# Mutations in a nanobody modelled against ImuA

The target was the translesion DNA synthesis-associated protein ImuA from a Betaproteobacteria bacterium.

Target sequence: MQNKRDLLGLSTQLWWADGWPQSGAQRSIASGFQALDKQLPSGGWPCGALSELLSKQAGIGELRLLVPVLRQLTSQQKTVVLMSPPMLPYGPALACYGIDLQHLVIIKAKHLIDRLWAIEQCLRSNSLACILAWLPHTDLRPAIFRRLQLAAQQFEGPGFIFRPAAVQSQACAAPLRVLLSPGPQQSLGLRILKRRGPLHHDSLEIELPQSTQGLQLRALRLKAPAGEAPNASALQSGGASALAHHGASGQPLATSH

Starting nanobody, numbered sequentially along its chain: QVQLVESGGGLVQAGGSLRLSCAASGRTSSIFVMGWFRQAPGKEREIVGAIITTIGIPYYADSVRGRVTISRDYAQNTVYLQMNSLKPEDTAVYYCAAGVLRLFVDFSNPEQYDYWGQGTQVTVSS

Modelled complex:
């Protein structure tokens, strides 16, 4: 085996049955965090592949982790799909992160079977640059996840699957798996559980991006006398409360004409 | 502002096929999603399928998946519903619907659609 591999001049990793073959440069998109990109095998989130993002709890900043990707793609007039987010994002809050809402599509699929089918259709599409999909706590049959990963191989951009950390022990065909955890001062902890190439057990902590709305509030506090601080609760109610309240029916995320 | 006109309904024998058309007119550039709903007597209106017009991604209800196909003619602003292997349970009034909200939440929720056609009857005989 070793002699034939040496004679062919091929990498030792080209055909490992239980590993992802390393056949040239993987297309990727920069994460927007230099420390994270150094730990990713292609210097960014893999394109044409699924990345599984696992967390024990919602609301730890997991969507903010992807804000740099969302900002970049939507500013390039490329379409991004959010499939069944657990909380309906509040459009003004997303715009405060610099995301162009004209290129963001939010889809809700009521039943898991419909959601999985819709995810596959998105991954087979020529019209999307990225998909973010949330799946509930469930035991997906390995054949279903393999089917999604096969569809992702033809996809132009990255595909992200958010799942509860409780499914960490389940078989998953995604070549990248990352465990997310809350960090201090709204930072986010990341631990790569699976990647192409050698696995390093380095934990990483990143500072999540701030909204332009949050920067404006800080500027007001620095200029205002004590006791005249802006009502951060009202801004949070417009952004965070609407995001936390899925049934906030008076706040459509729709475009202007 | 947007008018939807269905056509292609009628009587068909079980196992047969039928193609419904929905022509959109008016301010059609604002349409983000087009879909088909159906309502049988004594039942709630239910999604059959929809297509996001800007990116061409279809959605089908599980009860009809594999038997129906949604397609779009961009030049004529027309959406088609091809139904095959029809069953008597497919007997219903079929409605075309269109939504203009770009951040669409729920394909199956009729309240998410802003414009509706008058409906066309499909009857599948035994």
């Amino acid at each position: 085996m070793q002699n034939k591999r040496d004679l062919l001049g091929l990498s030792t990793q080209l055909w490992w049955a239980d590993g992802w073959p390393q056949s040239g440069a993987q297309r990727s998109i920069a994460s927007g965090f230099q420390a994270l990109d150094k730990q990713l095998p292609s210097g960014g989130w893999p394109c044409g592949a699924l990345s599984e993002l696992l967390s024990k709890q919602a609301g730890i900043g997991e969507l903010r982790l992807l804000v740099p990707v969302l900002r970049q793609l939507t500013s390039q007039q490329k379409t991004v799909v959010l499939m069944s987010p657990p909380m309906l994002p509040y459009g003004p809050a997303l715009a405060c992160y610099g995301i162009d809402l004209q290129h963001l599509v939010i889809i809700k699929a009521k039943h898991l079977i419909d959601r999985l089918w819709a995810i596959e259709q998105c991954l087979r599409s020529n019209s999307l640059a990225c998909i973010l999909a949330w799946l509930p706590h469930t035991d997906l049959r390995p054949a279903i996840f393999r089917r999604l990963q096969l569809a992702a191989q033809q996809f132009e951009g990255p595909g992200f699957i958010f799942r509860p950390a409780a499914v960490q022990s389940q078989a998953c065909a995604a070549p990248l798996r990352v465990l997310l955890s809350p960090g201090p001062q709204q930072s986010l902890g990341l631990r790569i559980l699976k990647r192409r190439g050698p696995l390093h057990h380095d934990s990483l902590e990143i500072e999540l991006p701030q909204s332009t709305q949050g920067l404006q509030l800080r500027a007001l506090r620095l200029k205002a006398p004590a006791g005249e601080a802006p009502n951060a609760s009202a801004l949070q109610s417009g952004g965070a409360s609407a995001l936390a309240h899925h049934g906030a029916s008076g706040q459509p995320l729709a475009t202007s004409h | 502002q947007v008018q939807l006109v269905e056509s292609g309904g009628g009587l068909v024998q079980a196992g047969g096929s039928l193609r419904l058309s929905c022509a959109a007119s008016g301010r059609t550039s604002s349409i983000f999603v087009m879909g088909w709903f159906r309502q049988a007597p004594g039942k709630e209106r239910e999604i059959v399928g929809a297509i996001i017009t800007t990116i061409g991604i279809p959605y089908y209800a599980d009860s009809v998946r594999g038997r129906v196909t949604i397609s779009r003619d961009y030049a004529q602003n027309t959406v088609y519903l091809q139904m095959n292997s029809l069953k008597p349970e497919d007997t219903a009034v079929y409605y075309c619907a269109a939504g203009v909200l770009r951040l669409f939440v729920d394909f199956s929720n009729p309240e998410q659609y802003d414009y509706w056609g008058q409906g066309t009857q499909v009857t599948v005989s035994s």

All structures and effects on binding described here were predicted by computation, and none was measured.

## Round 1: L103→V

Binder L103, in CDR3, lay against target L104 and I106 in a β-strand and against L253 near the target's C-terminus. With valine in its place, predicted binding was unchanged.

The shorter side chain kept only I106, while the pose shifted and binder I57 reached target Q121. That new contact may have offset the lost packing. The starting sequence remained the working design.

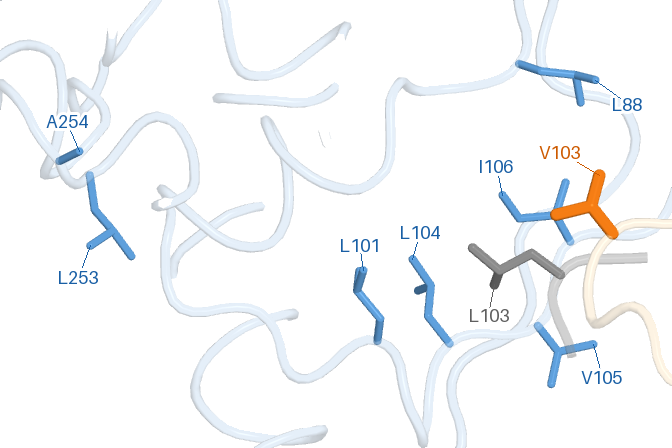
Binder L103→V near target L104, I106 and L253, with the old side chain in gray, the new one in orange and target residues in blue. Dashes in these pictures mark polar contacts in a single prediction; a bond that most other predictions lack is treated as absent in the text.

## Round 2: R27→Y

Binder R27, in CDR1, had no lasting contact with the target. Exchanging it for tyrosine left the modelled interaction about as strong as before.

The tyrosine found no steady partner either, although the pose moved and binder F104 met target K108. Neither a charge nor a ring appeared to matter at this position, and arginine stayed.

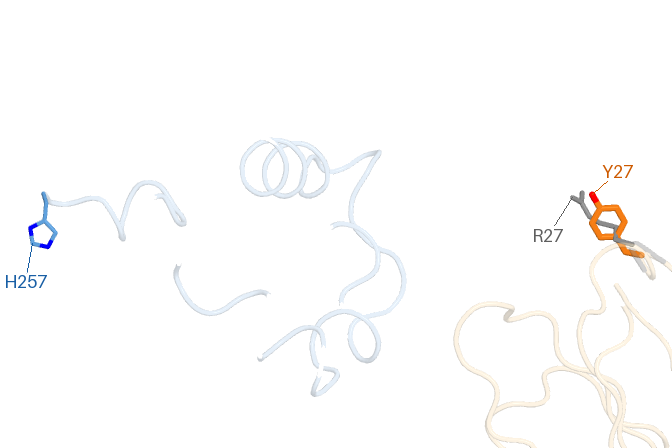
Binder R27→Y, shown with target H257.

## Round 3: R102→L

In CDR3, binder R102 rested against Q102 in a target loop. The leucine variant was predicted to bind more weakly.

The model could no longer place the nanobody with confidence. Arginine's long, polar-tipped side chain may have suited a glutamine neighbour better than a short hydrocarbon did. The mutation was dropped.

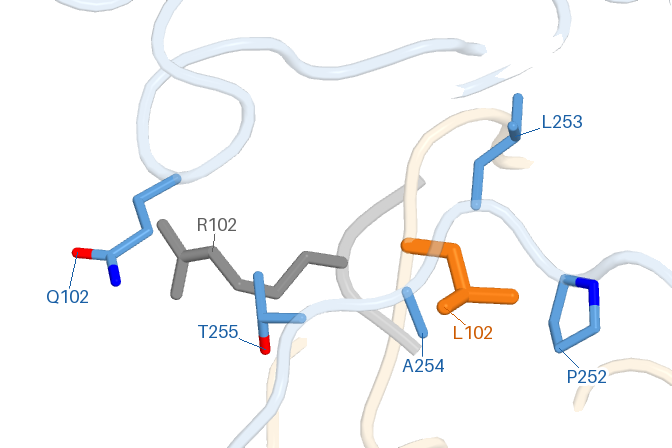
Binder R102→L, laid onto the earlier design's pose, near target Q102 and P252 to T255.

## Round 4: F107→I

Binder F107, also in CDR3, only grazed target I107. Isoleucine at this position made the nanobody less likely to bind, by the model.

No reliable pose emerged, which so light a contact did not readily explain. The aromatic ring may have helped hold CDR3 in shape, and the working design kept it.

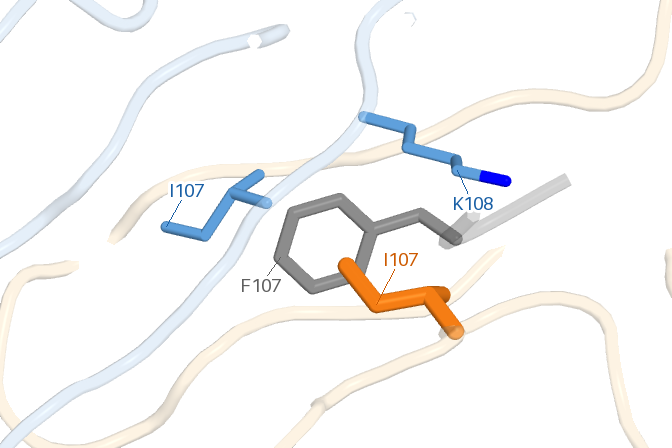
Binder F107→I beside target I107 and K108.

## Round 5: R27→I

This round put isoleucine in place of binder R27, the CDR1 residue without a steady target partner. Predicted binding stayed about level.

The pose shifted, but isoleucine made no persistent contact. Charged, aromatic and aliphatic residues had now fared alike here, as would be expected outside the interface. The working design was left as it was.

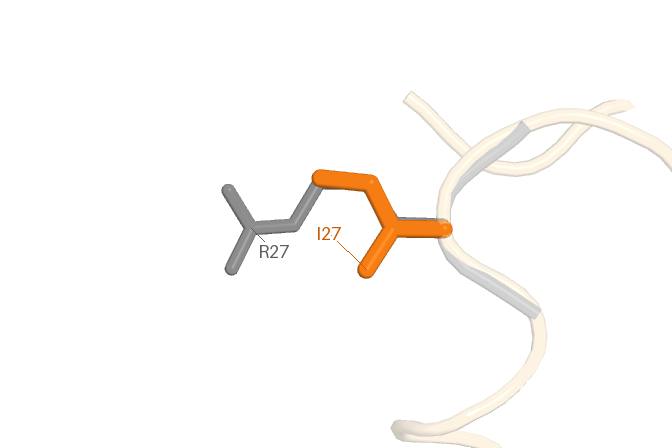
Binder R27→I, with the old binder laid onto the new pose and no target residue close enough to draw.

## Round 6: F107→V

Valine replaced binder F107, whose ring brushed target I107. The modelled interaction got weaker.

As with isoleucine, the placement of the nanobody became uncertain. Both substitutes were hydrophobic, so the position probably needed the size or flat shape of phenylalanine as well. F107 was retained.

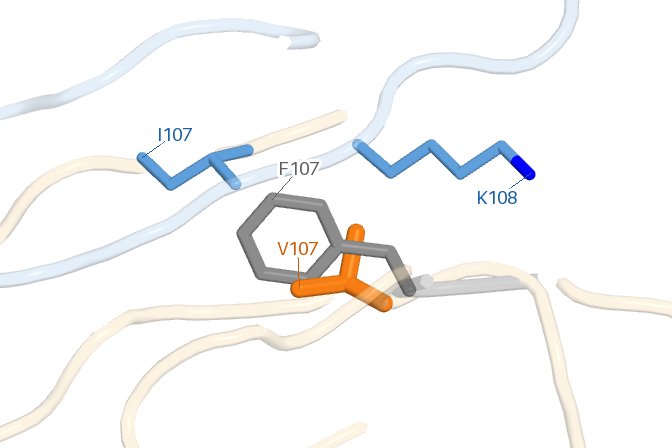
Binder F107→V, laid onto the earlier design's pose, beside target I107 and K108.

## Round 7: I52→K + I55→V

Two CDR2 residues changed together. Binder I52 had leaned on target I107, and binder I55 on S127 and L128 in a target loop. The pair of mutations reduced predicted binding.

The variant had no convincing pose. Lysine would have brought a charge to a hydrophobic contact, and valine would have shortened the reach toward the loop, but their effects could not be separated. Neither was carried forward.

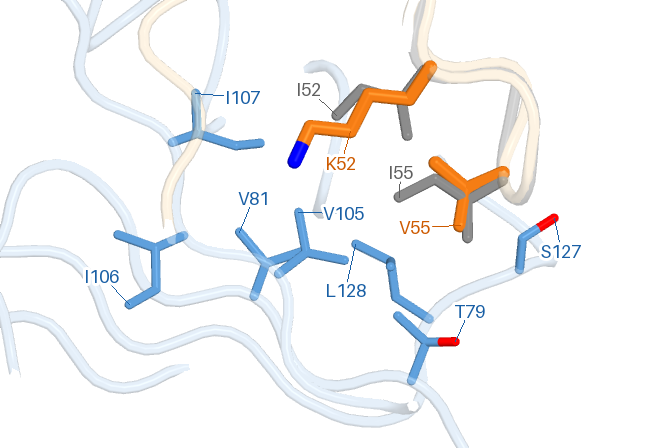
Binder I52→K + I55→V, laid onto the earlier design's pose, near target T79, I107, S127 and L128.

## Round 8: V105→A

Binder V105, in CDR3, lightly touched the target strand at I106, I107 and K108. Trimmed to alanine, it gave a nanobody that was less likely to bind, by the model.

The model did not settle on a pose. Valine favors an extended backbone more than alanine does, so it may have helped CDR3 lie along the strand. Valine stayed in the working design.

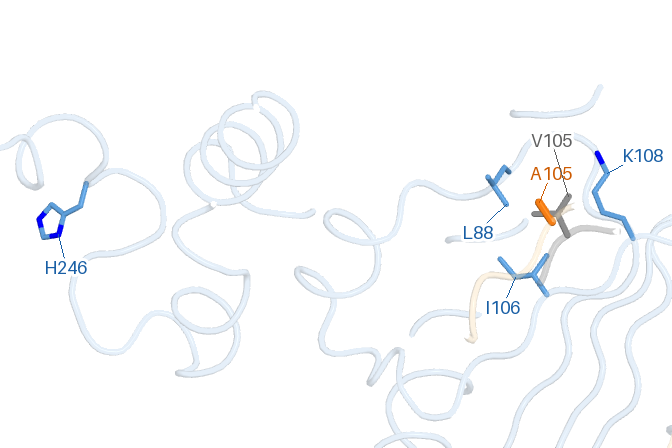
Binder V105→A near target L88, I106 and K108.

## Round 9: V105→T

Threonine was tried next at binder V105, with its light contacts along target I106 to K108. Predicted binding was reduced.

Again there was no dependable pose. Threonine has nearly the shape of valine but swaps a methyl for a hydroxyl, which suggested that hydrophobic character mattered alongside branching. The mutation was set aside.

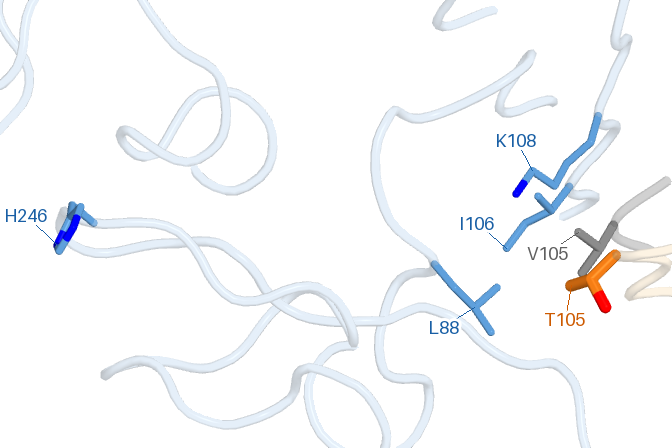
Binder V105→T near target L88, I106 and K108.

## Round 10: L101→N

Binder L101, in CDR3, sat against P252 and A254 near the target's C-terminus. With asparagine there, the nanobody was predicted to bind more tightly.

N101 had no steady target contact of its own, but the pose shifted and binder F104 and D106 both came against target K108. Giving up a hydrophobic contact with the end of the chain may have let CDR3 settle better on the strand. This variant became the working design.

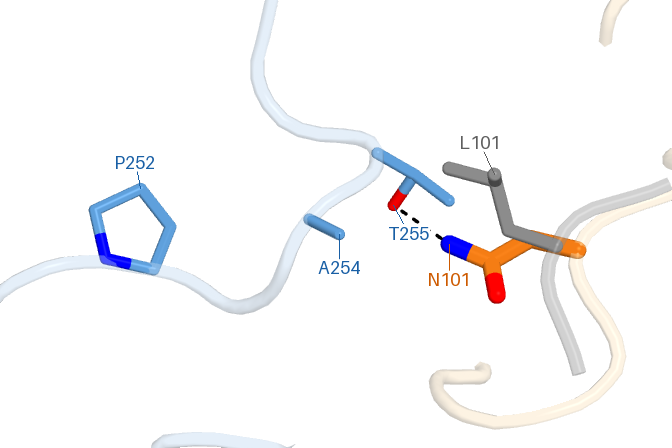
Binder L101→N with target P252, A254 and T255.

## Round 11: F104→V

In the new working design, binder F104 of CDR3 touched target L88, I106 and K108. The modelled interaction got stronger when it became valine.

V104 kept I106 and K108 but not L88. In CDR2, contact with target L128 passed from binder I57 to I55. The contacts alone did not account for the gain, though a compact β-branched residue may have fitted the strand better than a bulky ring. V104 joined N101 in the working design.

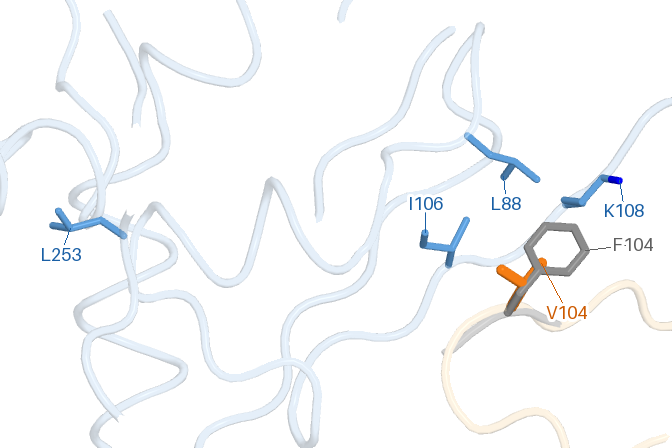
Binder F104→V among target L88, I106, K108 and L253.

## Round 12: V105→Q

By this stage the backbone of binder V105 was hydrogen-bonded to the backbone of target I106 and K108, as in a β-sheet. Substituting glutamine reduced predicted binding sharply.

The model lost any confident placement of the nanobody. Glutamine can make the same backbone bonds, so the side chain was the likely cause. Of the residues tried here, only valine was both β-branched and fully hydrophobic, a combination that plausibly supported the pairing. It was kept.

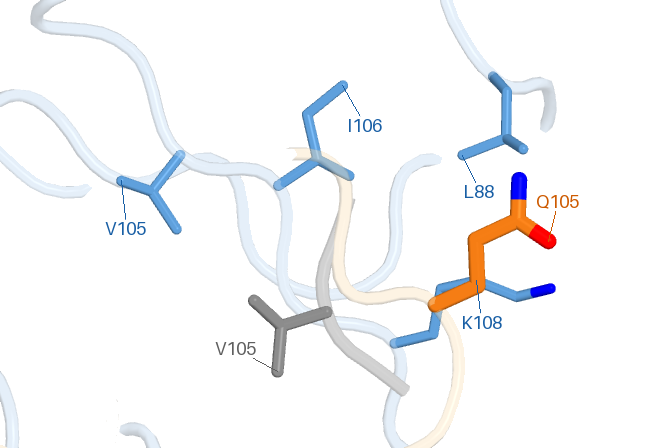
Binder V105→Q, laid onto the earlier design's pose, near target L88, V105, I106 and K108.

## Round 13: I57→L

Binder I57, in CDR2, contacted C122 on a target helix. Changing it to leucine made no appreciable difference to predicted binding.

L57 touched Q121 as well as C122, and binder Y59 came against target W117. The site seemed to accept either isomer, and the added contacts brought no evident benefit. The working design kept isoleucine.

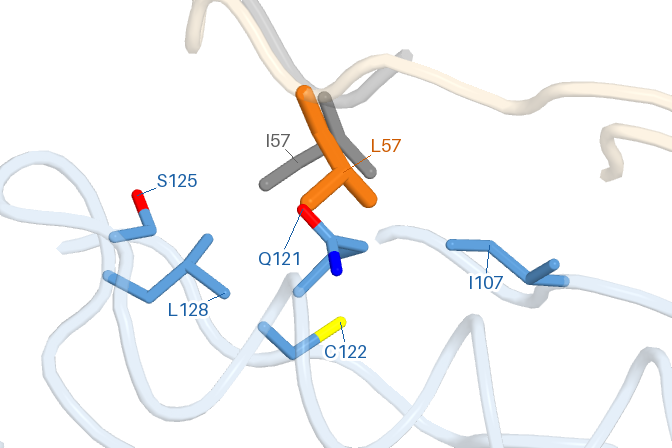
Binder I57→L near target Q121, C122, S125 and L128.

## Round 14: Q112→L

Binder Q112 lay in CDR3 without any steady target contact. The leucine variant was predicted to bind much more weakly.

L112 did not engage the target either, but the salt bridge between binder D106 and target K108 disappeared. Glutamine may have supported the conformation of CDR3, although the contacts left the size of the loss unexplained. The mutation was discarded.

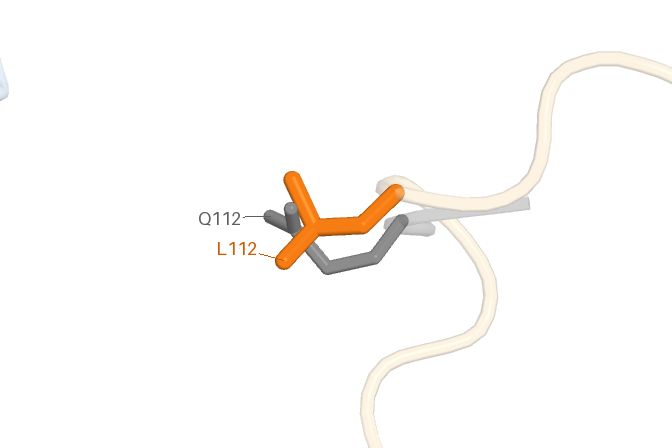
Binder Q112→L, with no target residue close enough to draw.

## Round 15: G56→N

Binder G56, in CDR2, made no regular contact with the target. With asparagine there, the nanobody was about as likely to bind as before, by the model.

N56 likewise stayed clear of the target. Asparagine tolerates many of the backbone angles that glycine adopts, which may explain the lack of effect. Glycine remained.

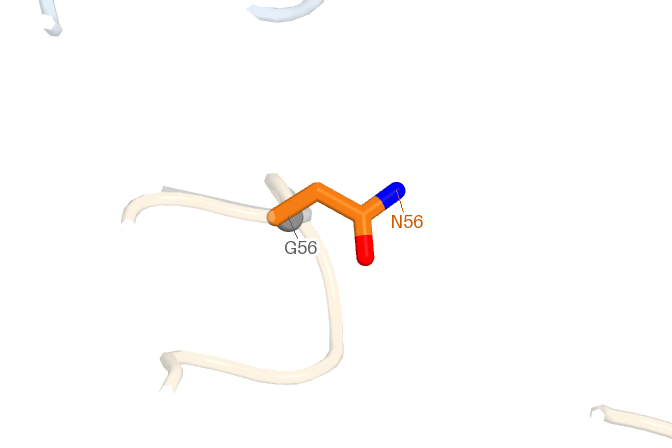
Binder G56→N, with no target residue near enough to be shown.

## Round 16: I55→T + I57→L

In CDR2, binder I55 lay against target T79, S127 and L128, and binder I57 against target C122. Mutating them together improved predicted binding.

T55 kept T79 and L128 and formed a backbone hydrogen bond to S127, while L57 spanned Q121, C122 and L128. The gain came despite the loss of binder I52's contact with target I107, binder Y59's hydrogen bond to target D114 and binder D106's salt bridge with target K108.

Since I57→L alone had been neutral in the same background, T55 probably contributed, either by itself or in concert with L57. A small polar side chain plausibly suited a loop presenting serine and threonine. Both mutations entered the working design.

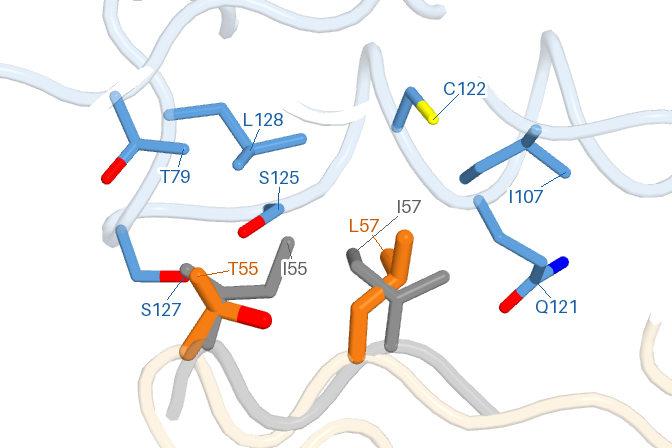
Binder I55→T + I57→L among target T79, Q121, C122, S127 and L128.

## The resulting design

The best design overall carried I55→T + I57→L + L101→N + F104→V. It was predicted to bind much more tightly than the starting nanobody, and its interface was modelled with confidence.

Final sequence: QVQLVESGGGLVQAGGSLRLSCAASGRTSSIFVMGWFRQAPGKEREIVGAIITTTGLPYYADSVRGRVTISRDYAQNTVYLQMNSLKPEDTAVYYCAAGVNRLVVDFSNPEQYDYWGQGTQVTVSS

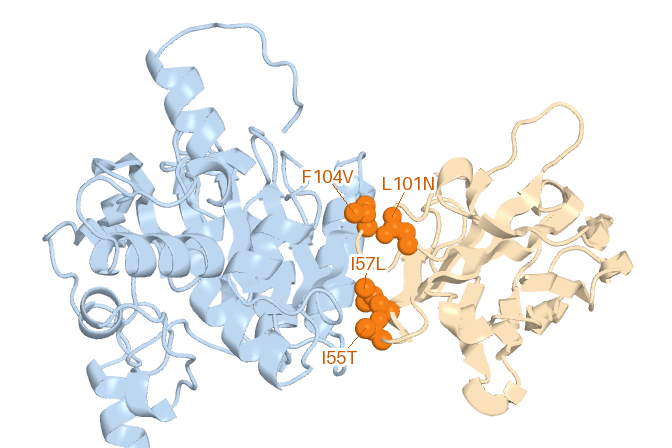
The whole final complex, with the target in pale blue, the binder in pale orange and the side chains that differ from the start as orange spheres.

## What this target wants from a binder

Above all, the predictions favored a CDR3 paired with the target strand from L104 to K108. Binder L103 and V105 supplied the backbone hydrogen bonds, and V104 lay against target L88, I106 and K108. Binder D106 touched target K108, although a salt bridge there proved dispensable. Binder F107 covered target I107, and F32 of CDR1 met target V105. The preferred side chains were leucine or valine at binder position 103, valine at 104 and 105, and phenylalanine at 107. At 101, asparagine did better than a leucine that engaged the target's C-terminal end.

A second patch involved the target's helix and nearby loops. There the predictions favored binder T55, beside target T79, S127 and L128, combined with L57 against target Q121, C122 and L128. Binder Y59, Y60 and R65 gathered around target W117, and R65 formed a salt bridge with target D114, though none of these binder residues was varied.

The model disfavored smaller or polar replacements for binder V105, aliphatic replacements for F107, leucine at 102 or 112, and the combination I52→K + I55→V. Binder positions 27 and 56 tolerated the changes tried. Q112 had no steady target contact either, yet was highly sensitive, so the predictions favored caution even with CDR3 residues that made no direct contribution to the interface.